Designing a minibinder against a Paenibacillus NTF2 fold protein

The target is an NTF2 fold immunity protein domain-containing protein from Paenibacillus, and the sequence used here may be a single domain of it.

Target sequence: MLRNNKEKRDLERAAAQIFIDIYNNNHDPKLRLLYQRERPDAVVQVQDATLRPIGIEITHLFYDSEEAKMLLGRSKASSHSMELIELLVKELNNRIQVKEAKISTYSSEYPIALLIRNASPAFGMSEILREKHLIYKPQGKFTHVWFLSRDGSSEWLLKDLNGL

The starting binder has 74 residues and meets the target with two helices.

Starting binder: MSEEELIRYLIVIFIIFFTIRFQRLVRSVLEKSGSDSVSDEELQKIFEETFKETLIDVRILAREIREEEEEEEQ

Here is the predicted structure of the unmutated complex.
Amino acid sequence: MLRNNKEKRDLERAAAQIFIDIYNNNHDPKLRLLYQRERPDAVVQVQDATLRPIGIEITHLFYDSEEAKMLLGRSKASSHSMELIELLVKELNNRIQVKEAKISTYSSEYPIALLIRNASPAFGMSEILREKHLIYKPQGKFTHVWFLSRDGSSEWLLKDLNGL
Amino acid sequence: MSEEELIRYLIVIFIIFFTIRFQRLVRSVLEKSGSDSVSDEELQKIFEETFKETLIDVRILAREIREEEEEEEQ
């Protein structure tokens, strides 16, 4: 198959840049994107020269292909049903667990954080965090589990799921 | 699924996702301002932001569908 990995790298870079911009507005030391790779997907440089780079594993929270097919069957804008939010949280949990299972195959040159970009159009940060009792508790395999999501406005918000 | 079927799915998903995001963002702006309407300039900005974001989401979905199909074939 003649697949172009450029699309994957572009999508990951877009998520990483949103994360870096928000992180830098609220935290020190500042970060910048150093390069992209496999396992983890991105490496960010810490502005403080005494600190090692941080690896960023990137995934997107989305309805799987079966959920997308369900949305297509509705023919109109979807509603905010509890069944849909529970499915989205279940997928969030699955993505965290899958990434935790794979972390041992990653480079150990630097600490690794998980970045999850919410791609759901129907549910924002507040709606998902209202269901925090259903969110899987990360097992400490990543230094941070960053959840990146809008909340109804054009503004991106950032939350560490390790501290829920 | 065939490429033609995938493209049709992605177009429909784009329309659905765009509509949801656009409506939520317009509602958010109206609630924040307390206004009955959104200016043409603000509406264009909302449209452009919504279009760009929705395109990213659909690109992500397309890649995940293709990757899932490849895994099932293996």
């Amino acid at each position: 198959m003649l697949r172009n990995n450029k699309e994957k790298r572009d999508l990951e870079r877009a998520a990483a840049q949103i994360f870096i911009d928000i992180y830098n507005n609220n935290h020190d030391p500042k970060l910048r994107l150093l390069y992209q790779r496999e396992r983890p997907d991105a490496v960010v440089q810490v502005q403080d020269a005494t600190l090692r780079p941080i690896g960023i594993e990137i995934t997107h929270l989305f309805y799987d292909s079966e959920e997308a097919k369900m949305l297509l069957g509705r023919s109109k804008a979807s509603s905010h049903s509890m069944e849909l939010i529970e499915l989205l949280v279940k997928e969030l949990n699955n993505r965290i667990q899958v990434k935790e299972a794979k972390i041992s195959t990653y480079s150990s040159e630097y600490p690794i954080a998980l970045l999850i970009r919410n791609a759901s159009p129907a549910f924002g940060m507040s709606e998902i965090l209202r269901e925090k009792h259903l969110i899987y508790k990360p097992q400490g395999k990543f230094t941070h589990v960053w959840f990146l999501s809008r909340d109804g406005s054009s503004e991106w918000l950032l939350k560490d799921l390790n501290g829920l | 699924m065939s490429e033609e079927e995938l493209i049709r799915y992605l177009i429909v998903i784009f329309i659905i996702f765009f509509t949801i995001r656009f409506q939520r963002l317009v509602r958010s702006v109206l609630e924040k301002s307390g206004s009955d309407s959104v200016s043409d300039e603000e509406l264009q900005k909302i449209f452009e932001e919504t279009f760009k974001e929705t395109l990213i989401d659909v690109r992500i979905l397309a890649r995940e569908i293709r990757e899932e199909e490849e895994e099932e074939e293996q």

The site on the target includes helical residues (E7, K8, L11, A68, L72, R95, E127), strand residues (H60, R117, R150) and loops carrying F62, A119 to F123, G152 and S153. All structures and binding outcomes here are computed, and none is measured. Each candidate is a set of changes to the binder, built on the best design so far and compared with it.

In our computational screen, a candidate with I13->V, F17->Y, T50->A and I60->A is predicted to weaken binding. V13 loses target L72, Y17 keeps target P121 but loses F62, and A60 trades target L11 for F62. Position 50 has no lasting contact either way. Lost nonpolar packing may be the cost, though no single change can be blamed. The starting design stays.

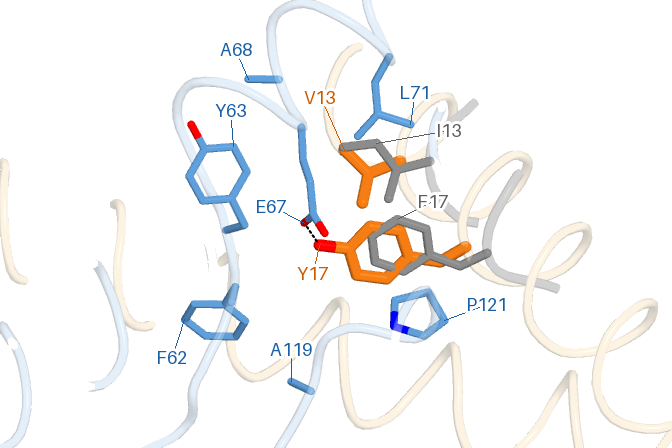
F17->Y and I13->V near target F62, A68 and P121, with old side chains in gray, new ones in orange and target residues in blue. In every panel, a dashed line is a polar contact in that particular model; the text goes by what most predictions agree on, which may be fewer bonds.

The prediction for R24->K with E64->K places it about level with the best design so far. On the first helix, K24 replaces a salt bridge to target E127 with hydrogen bonds to the backbone of P121 and A122. On the second, K64 pairs with target E91 instead of R95, whose like charge remains nearby. These exchanges may roughly cancel, and neither is kept.

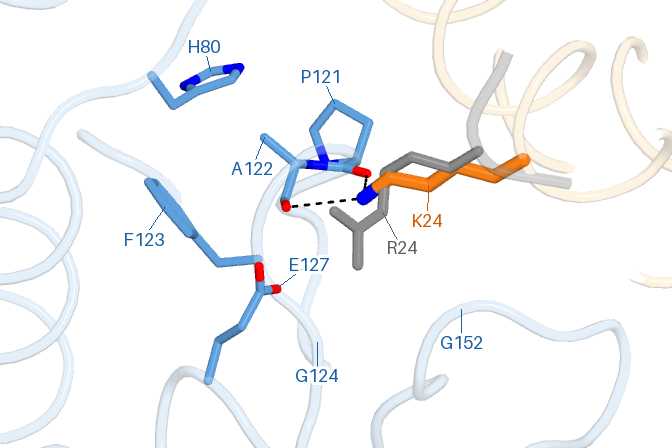
R24->K beside target P121, A122 and E127.

Here is what R24->K with E53->K does in the model: it lowers affinity sharply. No reliable bound arrangement emerges. Since K24 was tolerated before, suspicion falls on K53, which puts a positive charge where glutamate paired with target R117 and R150. The candidate is dropped.

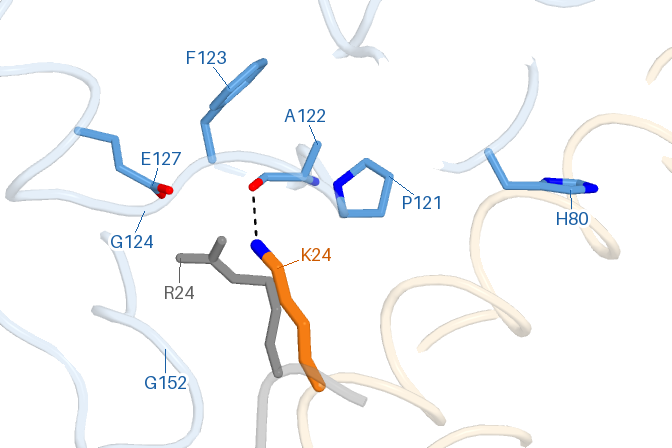
R24->K with target P121, F123 and E127.

L25->Y with I60->V appears to improve predicted binding. Leucine 25 touched only target S153, whereas tyrosine lies along R150, G152, S153 and S154 and hydrogen bonds to R150. A ring with a polar tip plausibly suits this polar surface. V60 keeps target L11 and H60 and adds F62. Both changes are carried forward.

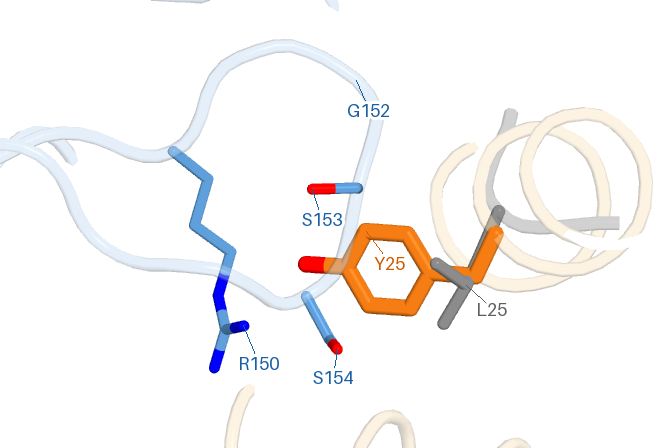
L25->Y beside target R150, G152, S153 and S154.

Our screen predicts much weaker binding for Y9->W, E53->A, D57->R and E72->P, and cannot place this binder with confidence. Binder positions 9 and 72 had no lasting contacts, but E53 and D57 paired with target R150 and R117. Removing both acids and adding an arginine probably makes this positive patch repulsive. The changes are discarded.

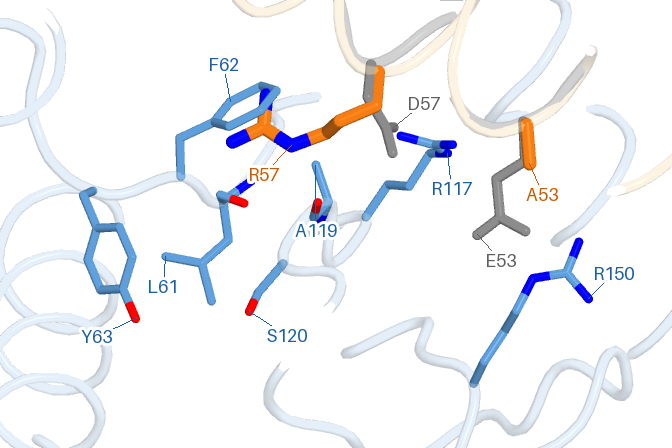
D57->R and E53->A, laid onto the earlier design's pose, near target R117 and R150.

Modelling Y9->H, R21->K, R63->H and E64->M puts the candidate roughly even with the best design so far. H9 gains target L72. K21 stays against target P121 but loses arginine's hydrogen bond to the A119 backbone. H63 rests on target K8 and L11, removing a positive charge near K8, and M64 swaps the salt bridge with target R95 for packing on F62. Gains and losses seem to balance, and nothing is kept.

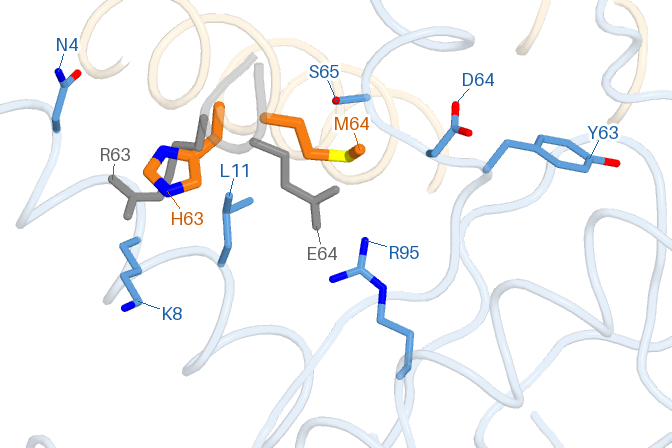
R63->H and E64->M near target K8, L11 and R95.

With F17->H, E49->D, D57->Y and E68->R, computed affinity falls steeply. There is no dependable complex to inspect. Previously F17 lay against target F62 and P121, E49 hydrogen bonded to target S154, D57 paired with target R117, and E68 was free. A more polar ring at 17 or a bulky one at 57 could fit poorly, but the cause is unresolved. The candidate is set aside.

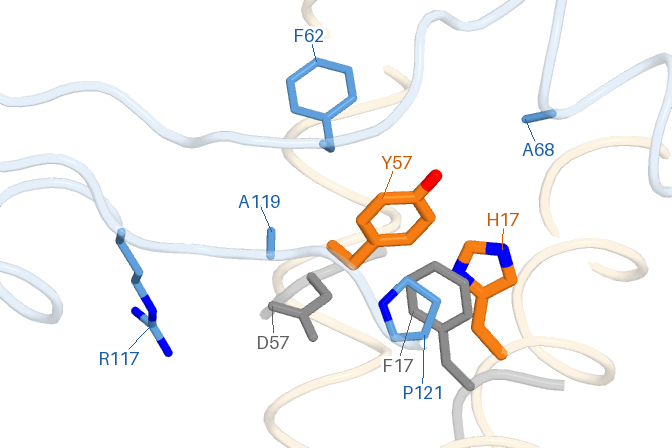
D57->Y and F17->H near target F62, R117 and P121.

R8->M, Y9->V, I56->W and D57->L appear to impair modelled binding severely, leaving its geometry uncertain. Binder positions 8 and 9 had no lasting contacts, and I56 only grazed target L11, A14 and R117. Tryptophan may be too large there, or leucine may sit poorly in place of D57 beside target A119. None is adopted.

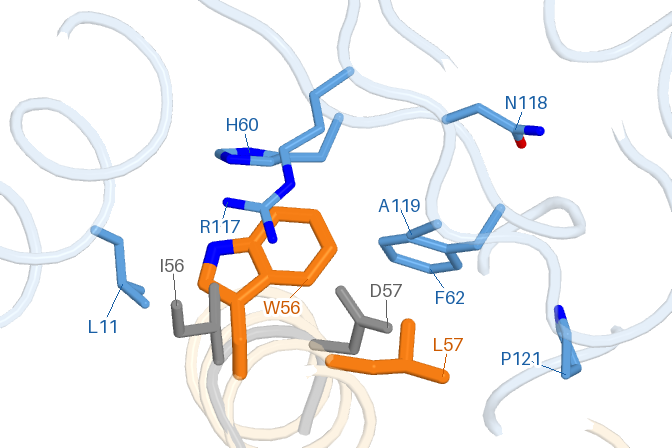
I56->W and D57->L near target L11, H60, R117 and A119.

In the screen, R21->Y with V60->K is predicted to weaken binding greatly. No convincing complex forms. R21 had hydrogen bonded to the backbone of target A119, and V60 sat among target L11, H60 and F62. Burying a lysine there would probably be costly, and a rigid ring at 21 may also interfere. Both are dropped.

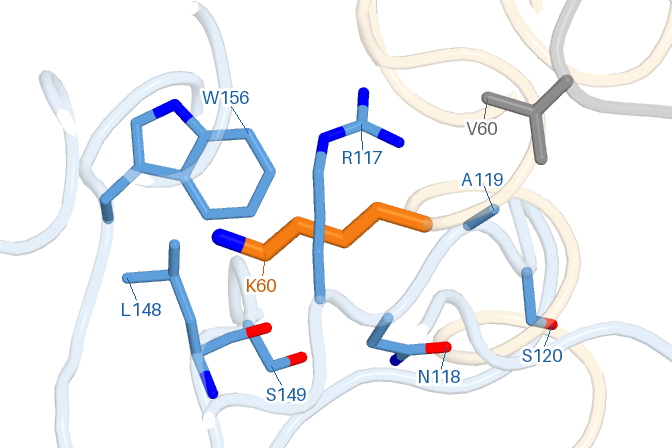
V60->K, laid onto the earlier design's pose, with target R117, A119 and W156.

R21->F with Y25->L is predicted to fall far below the best design so far, with no trustworthy placement. Leucine gives up tyrosine's hydrogen bond to target R150, yet the starting design docked with L25. That points toward F21. As lysine was tolerated there, the target's A119 to P121 loop may prefer a flexible, positive side chain to a ring. The pair is rejected.

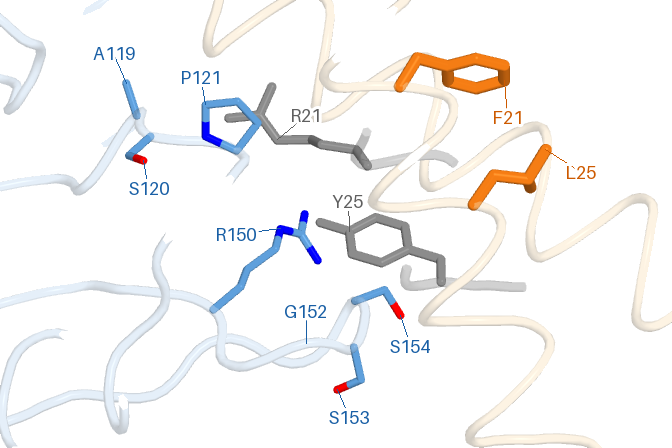
Y25->L and R21->F, laid onto the earlier design's pose, near target A119, P121 and R150.

The modelled effect of Y9->F, F17->L, R59->L and E68->R is a large drop in affinity. F9 gains target A68 and L72, and R68 brushes target D64. However, L17 loses target F62, L59 loses the salt bridge to target E7, and binder I20 leaves target P121. These losses may contribute, though they do not clearly explain so large a fall. Nothing is retained.

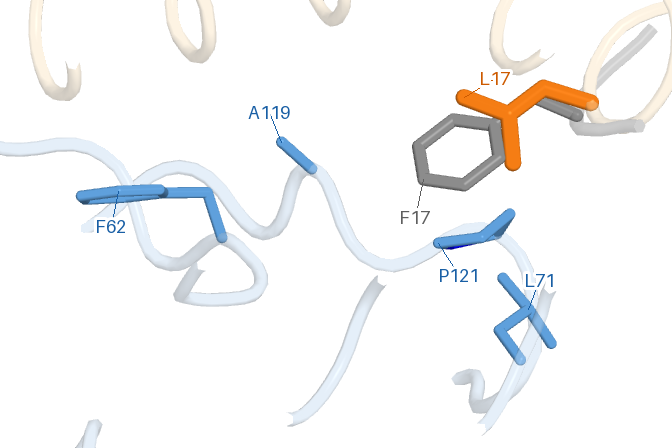
F17->L near target F62, A119 and P121.

F17->Y with L61->I appears to strengthen binding in the prediction. Y17 keeps target P121 and loses F62, while I61 touches F62 as leucine did. Elsewhere, binder Y9 and V12 regain target K69 and L72. The local contacts do not explain the gain, and Y17 also featured in a weaker candidate, so its companions evidently matter. Both changes are carried forward.

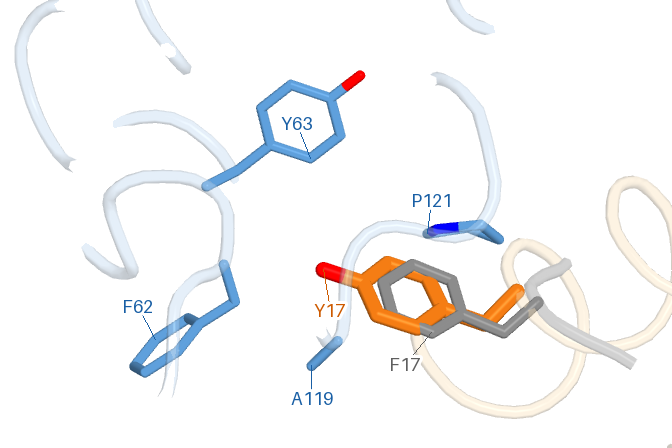
F17->Y beside target F62, Y63, A119 and P121.

Our screen predicts stronger binding for I56->Y, D57->I, R59->K and H in place of arginine at 63 (R63->H). Where isoleucine hardly reached the target, Y56 fits against L11, H60 and R117, hydrogen bonding to the L11 backbone and to H60 and R117. I57 trades the salt bridge with target R117 for packing on F62, so an acid here is not essential. K59 touches target E7 without the former salt bridge, and H63 hydrogen bonds to E7. Tyrosine may compensate for the lost charge pairs, but the credit is shared. All four are kept.

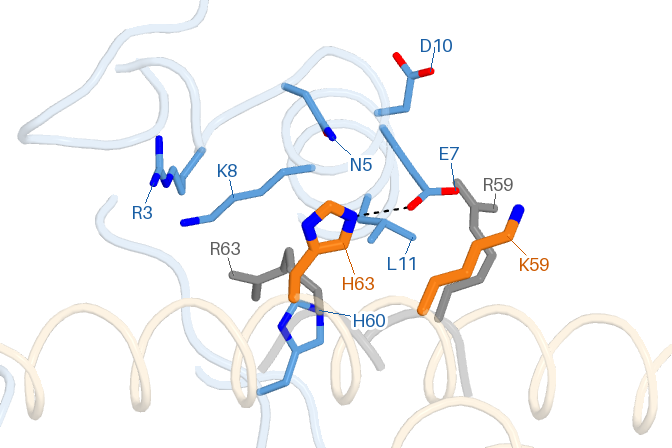
R63->H and R59->K near target E7, K8 and L11.

The calculation places V29->S with V38->L about level with the best design so far. Neither position, in the first helix or the binder's loop, holds a lasting target contact before or after, which probably explains the indifference. Neither change is kept.

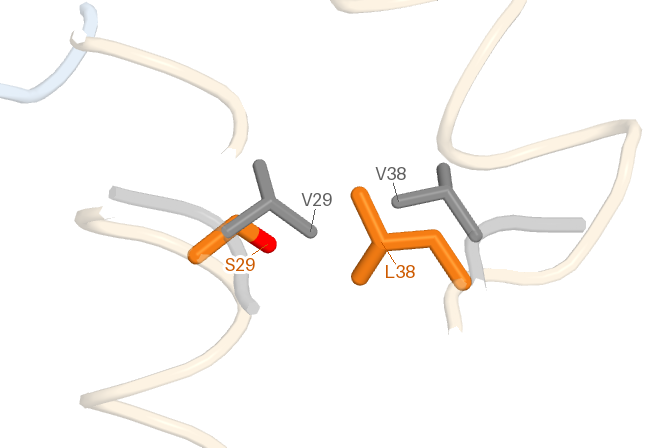
V29->S and V38->L, with no target residue close enough to draw.

Here is what Y56->L, I57->W, H63->N and E64->Y do to predicted affinity: they lower it greatly. L56 keeps only target L11, and N63 loses the hydrogen bond to target E7. W57 reaches target H60, R117 and W156, while Y64 touches target R95 without a salt bridge. Added bulk apparently cannot replace the lost polar interactions. The candidate is discarded.

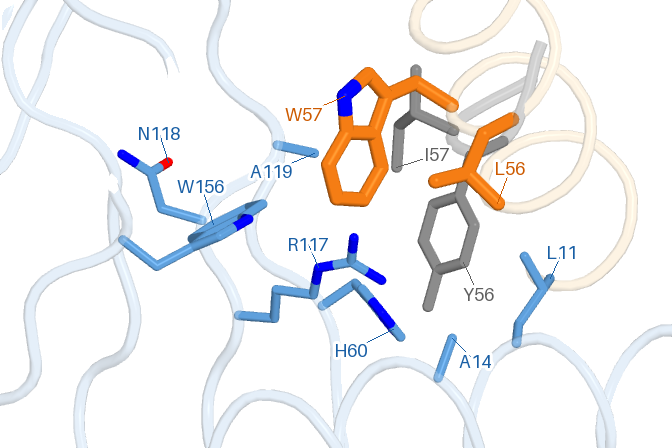
I57->W and Y56->L near target L11, H60, R117 and W156.

Y25->N with H63->L appears to impair predicted binding. The shorter N25 loses hold of target R150, G152 and S153. L63 still rests on target E7 and K8 but cannot hydrogen bond through its side chain. Either loss could matter, and both changes are dropped.

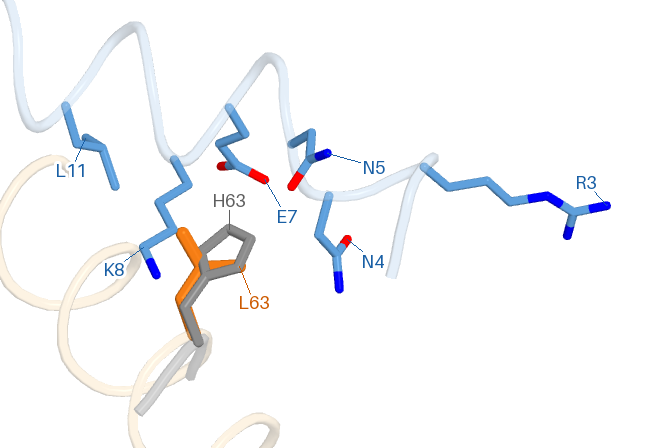
H63->L beside target N4, E7 and K8.

In our screen, Y9->F with I61->L is predicted to leave binding about unchanged. F9 adds target L72 to its contact with A68, and L61 touches target F62 as isoleucine did. These conservative swaps seem to preserve similar packing, and neither is adopted.

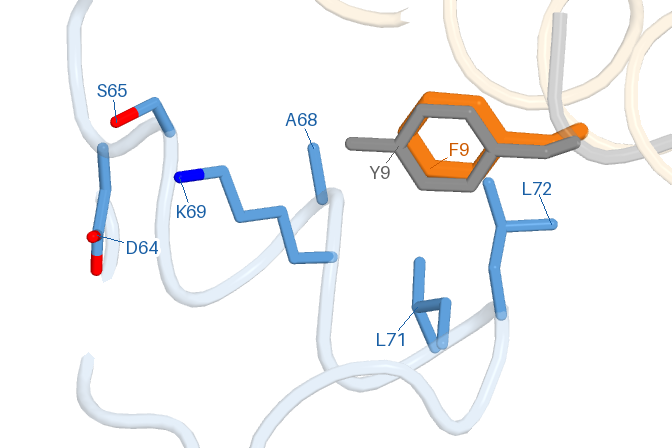
Y9->F near target A68, K69 and L72.

The best design overall carries F17->Y, L25->Y, I56->Y, D57->I, R59->K, I60->V, L61->I and R63->H. It is predicted to bind far better than the start, with a confidently modelled interface.

Final binder: MSEEELIRYLIVIFIIYFTIRFQRYVRSVLEKSGSDSVSDEELQKIFEETFKETLYIVKVIAHEIREEEEEEEQ

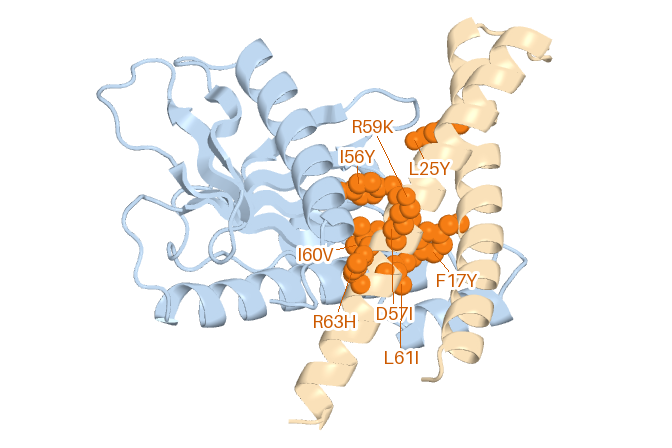
The final complex, with the target pale blue, the binder pale orange and side chains that differ from the start as orange spheres.

On the binder's second helix, the predictions favor glutamate at 53 facing target R117 and R150, and tyrosine at 56, where it both packs and hydrogen bonds among target L11, H60 and R117. They favor compact nonpolar residues around target L11 and F62: isoleucine at 57, valine at 60, and isoleucine or leucine at 61. Lysine at 59 and histidine at 63 suit the surface around target E7.

On the first helix, they favor tyrosine or phenylalanine at 17 against target P121, arginine or lysine at 21 beside the same loop, and tyrosine at 25 reaching target R150. Binder positions 9, 24 and 64 seem more forgiving. The predictions argue against removing the acid at 53, placing a charge at 60, or putting an aromatic ring at 21 or 57. Because the changes came in groups, each of these preferences remains an inference.